# Nanobody mutants against YeaI

The target was inner membrane protein YeaI from Clostridium scindens, possibly a single domain of it.

Target sequence: MAYKDLLTGLSTRNELEDFMSSHLKNGYSGMLLEIDIHDFRGINLKYGYQMGDRLLKRVAQIAEKMAEGCGVAARIGLDIFAIFFTEEAKREQVYQDYNNKARN

Starting nanobody, numbered sequentially rather than by an antibody scheme: QVQLQESGGGLVQPGGSLRLSCAASGLTFSNAILGWFRQAPGKEREFVAMIGLSVGITDYADSVKGRFTISRDNGKNTVYLQMDSLKPEDTAVYYCAALKVRPVGDPPAPQSFSWGQGTQVTVSS

Predicted complex (target, then binder):
């Protein structure tokens, strides 16, 4: 049985890696995005640990929604999340949004 | 250095509307998850709304669902919070937040998460 992250309910690093390994071995492609809350310790010290936990939960919720139906979201470290996208149309949309920065 | 600047706060009567804006320098919003938080006097800072890389991927606190709408304009490097049907309990300092997302393998950003300085919203007769 896969073990979920207790705070956020997301997949763990091991579950993500197993999923990606299986997906790629079956000849499919994917895209892996990383979300890193840099200075999460500073957030906890300034705003309290309950605020830090609520932030982690909300980041997890949006990451899960982004992955829904087209990938897996995971918490892979204390303040690090990952999203692996498998569905080609959704992956292309996320990649296009990422690269639509040039005209700012 | 990433800097976020909120604007659009003010005094409004119950039932009124305000639109908050947040603009960034040193960060391109098109590759960030964006959000709004608020802090009322004597209370802890609380989540209000968050928007993913796609404009259709949003999340809201239960207390604001149906009244508040988060949106983004990546061309203007700006995130918005449209606040309708305002109540006195919405009185707070509102903070925008940005969390950078990147493909694995890209160089790490020196500052991936940022808060703004806040804008005051007061709902009072």
């Amino acid at each position: 049985m896969a073990y979920k992250d207790l705070l956020t309910g997301l997949s763990t690093r091991n579950e993500l890696e197993d999923f990606m390994s299986s997906h790629l071995k079956n000849g499919y492609s994917g895209m892996l995005l990383e979300i890193d809350i840099h200075d999460f310790r500073g957030i906890n010290l300034k705003y309290g640990y309950q605020m830090g936990d609520r932030l982690l939960k909300r980041v997890a919720q949006i990451a899960e929604k982004m992955a829904e139906g087209c990938g897996v979201a995971a918490r892979i470290g204390l303040d690090i999340f990952a999203i692996f996208f498998t569905e080609e149309a959704k992956r292309e949309q996320v990649y296009q949004d990422y690269n639509n920065k040039a005209r700012n | 250095q990433v800097q976020l600047q909120e604007s659009g706060g003010g005094l409004v009567q119950p039932g009124g509307s305000l639109r908050l804006s947040c603009a960034a320098s040193g960060l391109t919003f098109s590759n960030a998850i964006l959000g709004w938080f608020r802090q009322a006097p004597g209370k802890e800072r609380e989540f209000v709304a968050m928007i993913g890389l796609s404009v259709g991927i949003t999340d809201y606190a239960d207390s604001v669902k149906g009244r508040f709408t988060i949106s983004r304009d990546n061309g203007k490097n700006t995130v918005y919070l449209q606040m309708d049907s305002l109540k006195p309990e919405d009185t707070a300092v509102y903070y925008c937040a940005a969390l950078k997302v990147r493909p694995v393998g890209d160089p790490p950003a020196p500052q991936s998460f940022s808060w703004g300085q806040g804008t005051q919203v007061t709902v009072s007769s």

All structures and binding outcomes here were predicted, and none was checked by experiment.

## p.Asp106Glu

The first mutant, p.Asp106Glu in CDR3, was predicted to be tolerated, with no real change from the starting design, which remained the incumbent. Both the aspartate and the longer glutamate only grazed target Tyr98. Elsewhere, nanobody Arg45 gained a hydrogen bond to target Tyr47, while nanobody Ser30 lost contact with target Lys101.

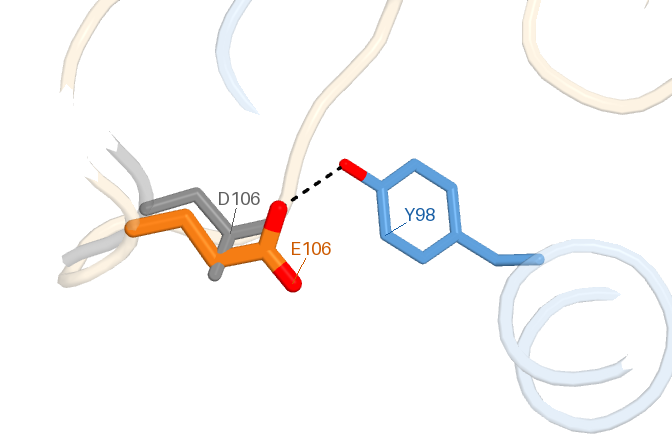
Close-up of p.Asp106Glu near target Tyr98, with the old side chain in gray, the new one in orange and target residues in blue. In every panel, a dashed line is a polar contact in that particular model; the discussion ignores those that don't recur across predictions.

## p.Asp59Asn

In CDR2, p.Asp59Asn came out behind in the prediction. The aspartate had formed salt bridges with Arg58 and Lys65 on a target helix. Neutral asparagine instead hydrogen-bonded to target Arg58 and Gln61 and lay against Ile62. These contacts apparently could not replace a negative charge between basic side chains, and the incumbent stayed.

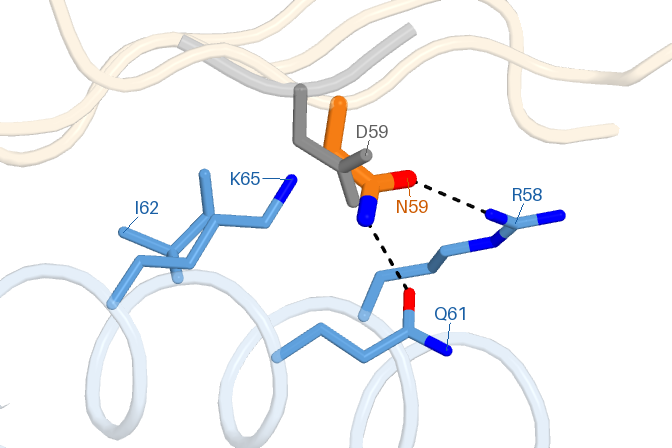
Position of p.Asp59Asn relative to target Arg58, Gln61, Ile62 and Lys65.

## p.Val104Ala

The CDR3 mutation p.Val104Ala was predicted to boost binding, and this mutant became the incumbent. Like valine, alanine made a main-chain hydrogen bond with target Leu32 and rested against Leu32 and Glu34. Nearby, nanobody Arg102 gained a salt bridge with target Asp36, although nanobody Pro103 and Arg45 each gave up some packing. The smaller side chain may have let the loop settle better along the target strand.

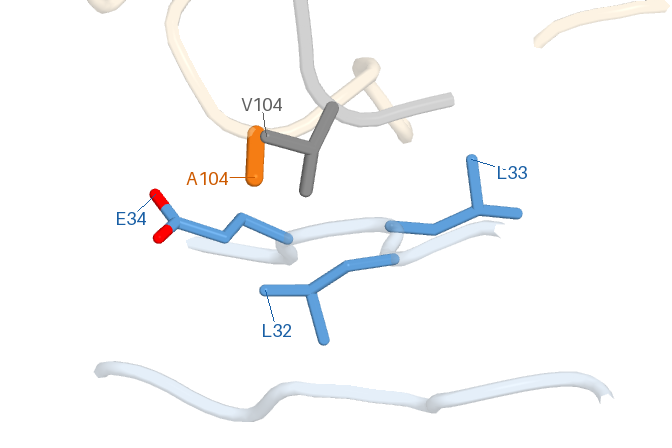
The p.Val104Ala site with target Leu32, Leu33 and Glu34.

## p.Leu53Phe and p.Leu99Ile

With p.Leu53Phe in CDR2 and p.Leu99Ile in CDR3, the modelled interface deteriorated, so neither was kept. Leu53 had touched target Met66, and phenylalanine also reached Leu33, Phe85 and Val94. Leu99 had nestled against target Ile35, Ile37 and Val59, whereas isoleucine only skimmed that area. Branching closer to the backbone may have spoiled the fit, but neither mutation was tested alone.

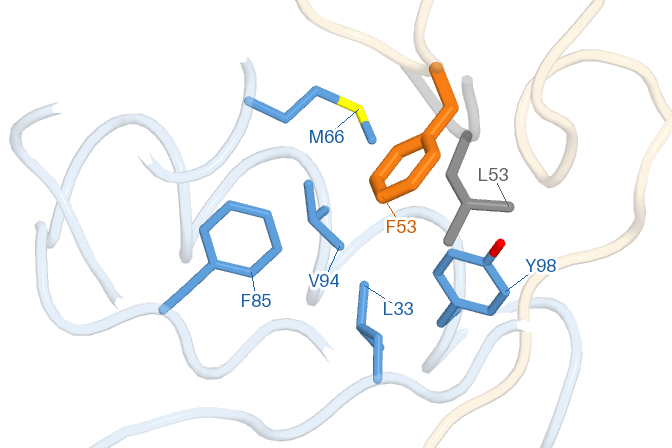
View of p.Leu53Phe among target Leu33, Met66, Phe85, Val94 and Tyr98.

## p.Phe113Leu

The calculation disfavored p.Phe113Leu in CDR3, and it was dropped. Phenylalanine had covered target Ile37, Ile43 and Leu55, with its backbone hydrogen-bonded to that of His38. Leucine no longer reached Leu55, and both it and nanobody Ser112 lost their hydrogen bonds to His38. The larger ring probably filled this hydrophobic patch and steadied the adjoining backbone.

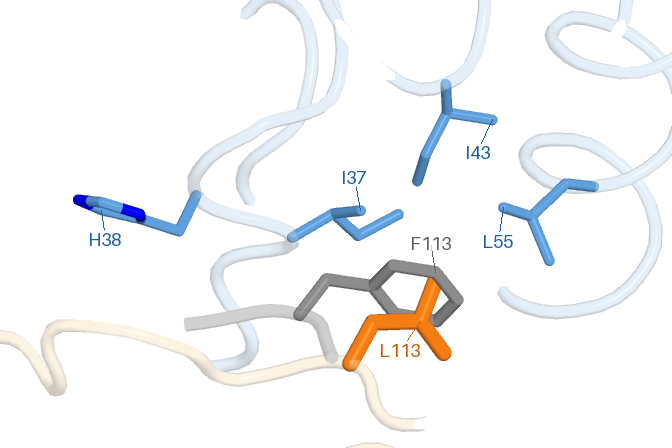
Target Ile37, His38, Ile43 and Leu55 around p.Phe113Leu.

## p.Ile51Leu

The CDR2 mutation p.Ile51Leu was predicted to diminish binding and was not retained. Either side chain made only marginal contact with target Ile62, so the contacts did not explain the result.

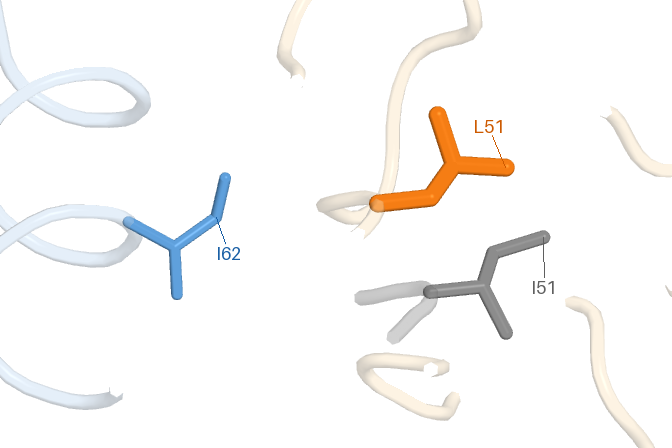
Close-up of p.Ile51Leu with target Ile62.

## p.Leu99Met

Back in CDR3, p.Leu99Met came out far behind the incumbent in the prediction. Methionine met the same target residues as leucine, Ile35, Ile37 and Val59, and some packing was even added elsewhere. The contacts left the drop unexplained, though this site may need leucine's particular shape as well as its hydrophobicity.

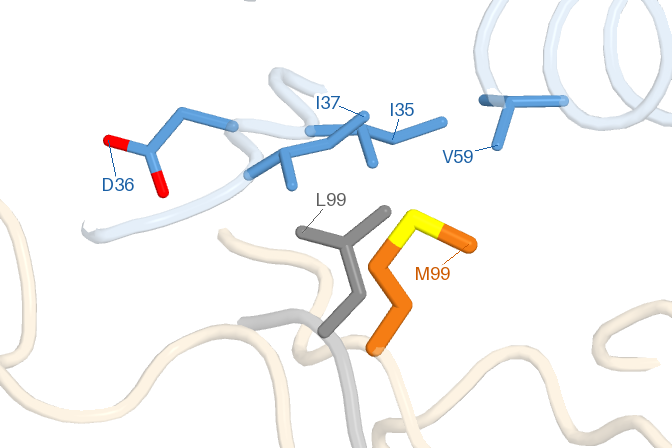
The p.Leu99Met site beside target Ile35, Asp36, Ile37 and Val59.

## p.Arg102Gly

Removing a CDR3 side chain with p.Arg102Gly was predicted to be severely damaging, and the incumbent stood. Arginine had paired its backbone with that of target Glu34 and formed salt bridges with Glu34 and Asp36. The mutant could not be placed reliably on the target. Glycine lacks the charge and makes a loop more flexible, and either could have mattered.

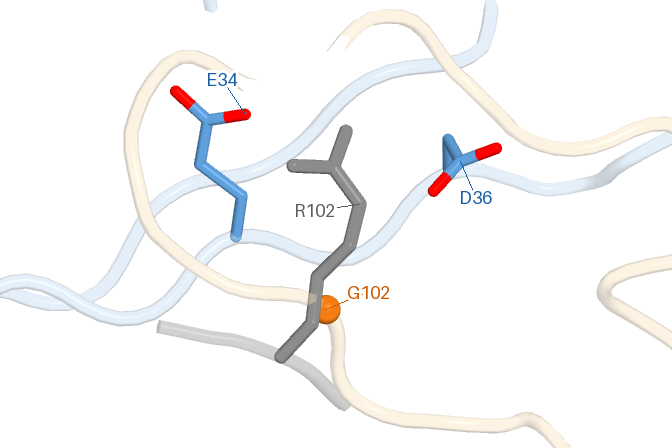
View of p.Arg102Gly, overlaid on the incumbent's pose, with target Glu34 and Asp36.

## p.Val55Phe

The modelled interface deteriorated with p.Val55Phe in CDR2, which was discarded. Neither valine nor phenylalanine touched the target consistently. The aromatic ring added bulk without finding a partner, but the contacts revealed no cause for the decline.

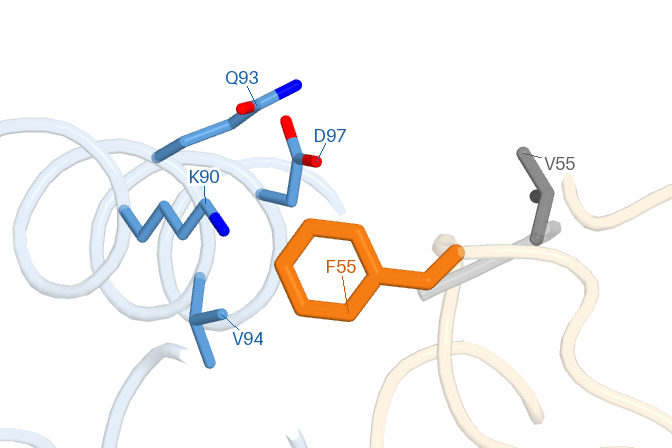
Position of p.Val55Phe relative to target Lys90, Gln93, Val94 and Asp97.

## p.Asn31Arg and p.Asp106Glu

Together, p.Asn31Arg in CDR1 and p.Asp106Glu in CDR3 were favored by the calculation, and both passed into the new incumbent. Asn31 had no stable contact in the previous incumbent, whereas arginine hydrogen-bonded to the backbone of target Asp97 and lay against Tyr98. Nanobody Leu53 gained packing with target Val94 and Tyr98, and nanobody Val101 gained a backbone hydrogen bond to Tyr98.

Position 106 had no lasting contact before or after, and its mutation had earlier been neutral. The long arginine was therefore the likelier contributor, although it was never tested alone.

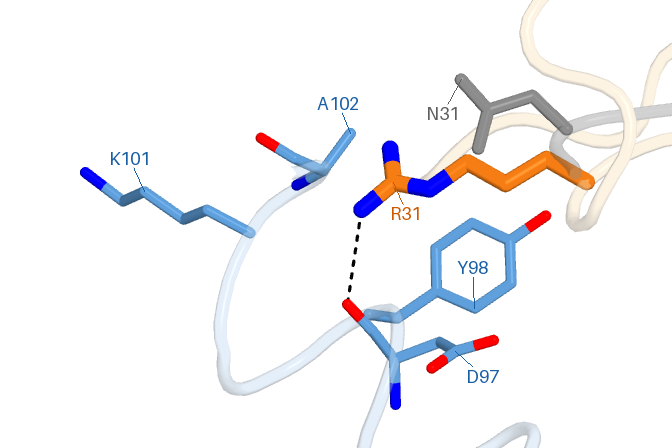
Target Asp97, Tyr98, Lys101 and Ala102 near p.Asn31Arg.

## p.Met50Ala and p.Phe113Met

Combining p.Met50Ala in CDR2 with p.Phe113Met in CDR3 was predicted to diminish binding sharply, and neither was kept. Met50 had spanned target Arg58 and Ile62, but alanine reached only Ile62. Met113 retained target Leu55 while losing Ile37, Ile43 and the backbone bond to His38. Both mutations thinned the hydrophobic packing, so their separate effects were unclear.

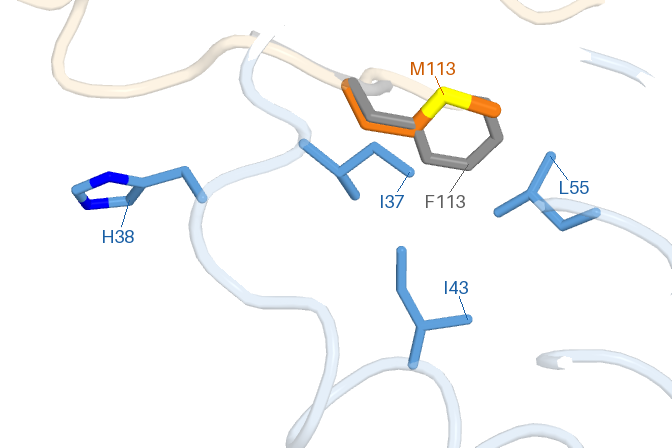
Close-up of p.Phe113Met with target Ile37, His38, Ile43 and Leu55.

## p.Ser54Arg and p.Val101Pro

The calculation strongly disfavored p.Ser54Arg in CDR2 with p.Val101Pro in CDR3, leaving the incumbent in place. Ser54 had only brushed target Glu92 and Val94, while Val101 had rested on Leu33 and Ile35 and made a backbone hydrogen bond to Tyr98. No dependable binding mode emerged for the mutant. Proline restricts the backbone and lacks an amide hydrogen, so it may have distorted CDR3, though the bulky arginine could also have interfered.

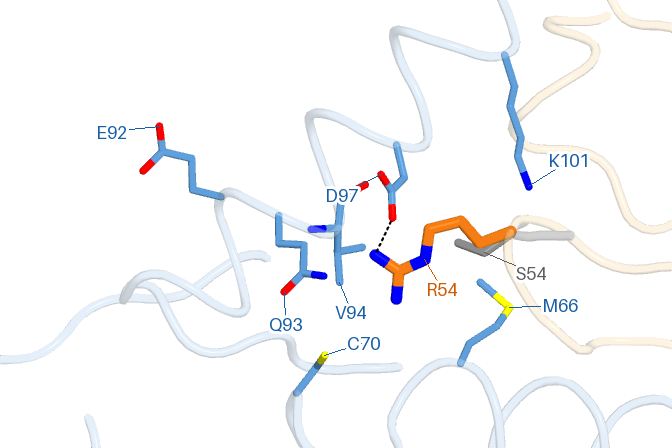
The p.Ser54Arg site with target residues including Glu92, Val94 and Asp97.

## p.Pro103Val and p.Ala104Pro

Shifting the CDR3 proline through p.Pro103Val and p.Ala104Pro made the modelled interface deteriorate markedly, and the pair was dropped. Pro103 had leaned on target Tyr98, whereas valine merely grazed Leu32 and Leu33. Pro104 still touched target Leu32 but lost alanine's backbone bond to it and the contact with Glu34. Nanobody Val101 and Phe113 also lost backbone hydrogen bonds, suggesting a disturbance along the loop.

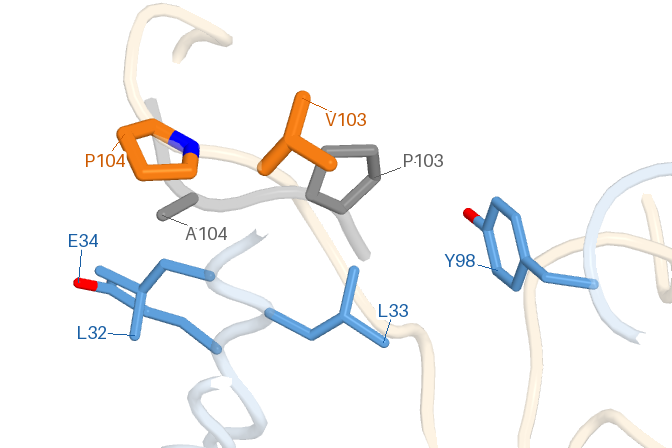
View of p.Pro103Val and p.Ala104Pro with target Leu32, Leu33, Glu34 and Tyr98.

## p.Thr28Arg and p.Arg31Ser

The CDR1 mutant carrying p.Thr28Arg and p.Arg31Ser fell far behind the incumbent in the prediction. Thr28 had only skimmed target Ala102 and Asn104, and arginine there reached Lys101. Ser31 kept contact with target Tyr98 but lost the hydrogen bond to Asp97, and nanobody Leu53 came away from Tyr98. This fitted a useful role for Arg31, although placing Arg28 beside a lysine may also have carried a cost.

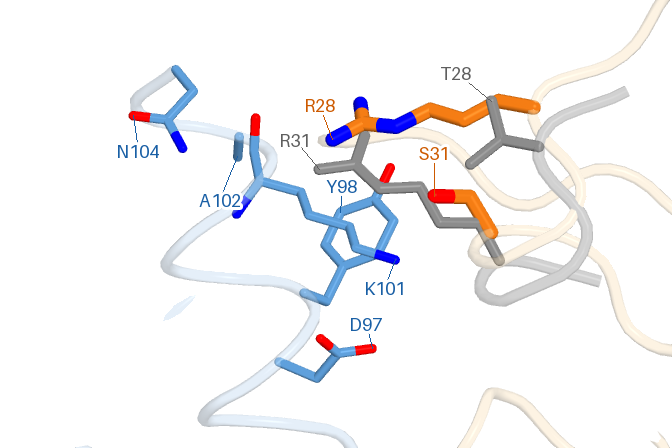
Target Asp97, Tyr98, Lys101, Ala102 and Asn104 alongside p.Thr28Arg and p.Arg31Ser.

## p.Ile33Val

In CDR1, p.Ile33Val was predicted to be highly damaging and was not retained. Isoleucine had bridged target Ile62 and Met66, while valine, a carbon shorter, touched only Met66. Nanobody Met50 also lost target Arg58, and nanobody Phe113 lost its bond to target His38. Despite new contacts elsewhere, the missing carbon seemed to unsettle the wider interface.

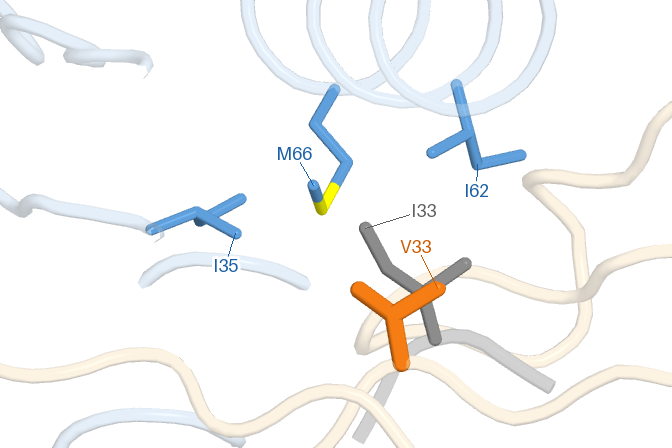
Close-up of p.Ile33Val with target Ile35, Ile62 and Met66.

## p.Ile57Tyr and p.Leu99Ala

Pairing p.Ile57Tyr in CDR2 with p.Leu99Ala in CDR3 was heavily disfavored by the calculation, and the incumbent remained. Ile57 had lain along target Ile62, Lys65 and Met66, and Leu99 against Ile35, Ile37 and Val59. The mutant's position on the target was uncertain. Tyrosine may have crowded the helix, alanine may have left a cavity, or both.

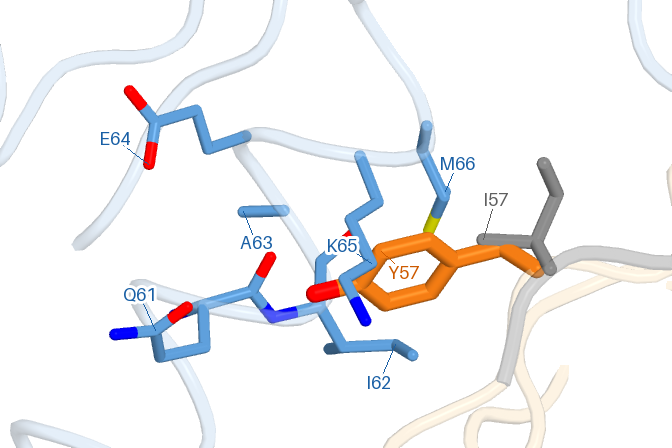
View of p.Ile57Tyr, overlaid on the incumbent's pose, with the target segment from Gln61 to Met66.

## p.Ile51Leu and p.Arg102Asn

Predicted binding diminished greatly with p.Ile51Leu in CDR2 and p.Arg102Asn in CDR3, so neither was kept. The mutant yielded no trustworthy complex. Ile51 had scarcely met target Ile62, but Arg102 had formed salt bridges with Glu34 and Asp36, which short, neutral asparagine cannot make. That loss probably contributed, although p.Ile51Leu had already been disfavored alone.

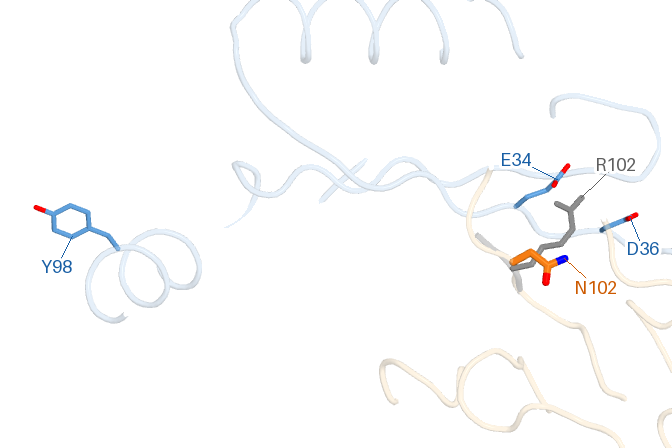
The p.Arg102Asn site with target Glu34, Asp36 and Tyr98.

## p.Arg102Asp and p.Ser112Ile

The CDR3 mutant with p.Arg102Asp and p.Ser112Ile came out far behind in the prediction and was discarded. It too could not be positioned reliably. Aspartate would be expected to repel target Glu34 and Asp36, arginine's former partners. Isoleucine lacks the hydroxyl of Ser112, which had hydrogen-bonded to the backbone of target Asp36 and His38. Either mutation could have accounted for the result.

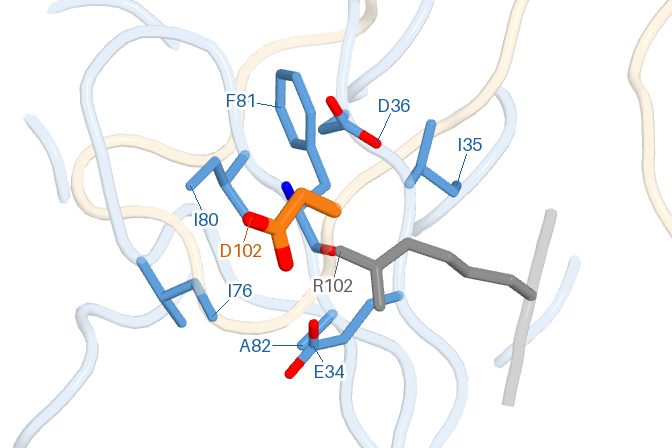
View of p.Arg102Asp, overlaid on the incumbent's pose, with target residues including Glu34, Ile35 and Asp36.

## The final design

The best design carried p.Asn31Arg, p.Val104Ala and p.Asp106Glu. It came out far ahead of the starting nanobody in the prediction, with a confidently modelled interface.

Final sequence: QVQLQESGGGLVQPGGSLRLSCAASGLTFSRAILGWFRQAPGKEREFVAMIGLSVGITDYADSVKGRFTISRDNGKNTVYLQMDSLKPEDTAVYYCAALKVRPAGEPPAPQSFSWGQGTQVTVSS

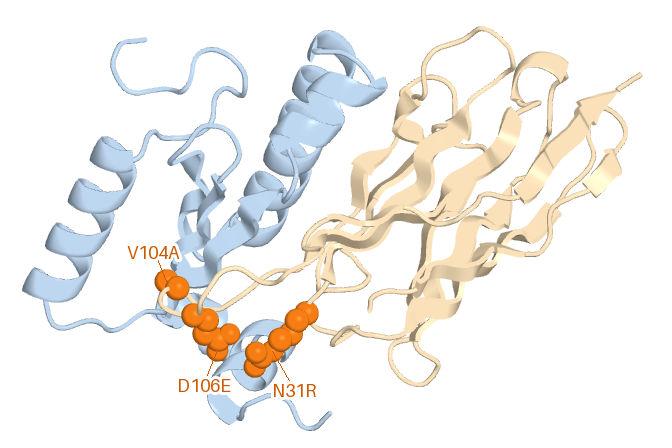
The whole final complex, with the target in pale blue, the nanobody in pale orange and side chains that differ from the start as orange spheres.

## What the target wants from a binder

The predictions favored a CDR3 running along the target strand from Leu32 to Ile37 and on to His38, held by backbone hydrogen bonds from nanobody positions 102, 104 and 113. They preferred small alanine to valine at 104 and a long, positive arginine at 102, facing target Glu34 and Asp36. On the opposing helix, target Arg58 and Lys65 were better matched by a negative charge at nanobody position 59.

Hydrophobic shape mattered as well. The calculation favored nanobody Leu99 against target Ile35, Ile37 and Val59, nanobody Phe113 over target Ile37, Ile43 and Leu55, and nanobody Ile33 against target Ile62 and Met66. With less certainty, since they changed only in pairs, it supported nanobody Arg31 reaching target Asp97 and Tyr98, and nanobody Met50 and Ile57 packing along the helix.

The predictions argued against neutralizing those charges, shrinking or reshaping the hydrophobic anchors and, more tentatively, introducing proline at 101 or 104. Even sites with little target contact were not freely changeable in the models: position 106 accepted either acidic residue, but leucine at 51 and phenylalanine at 55 were both disfavored.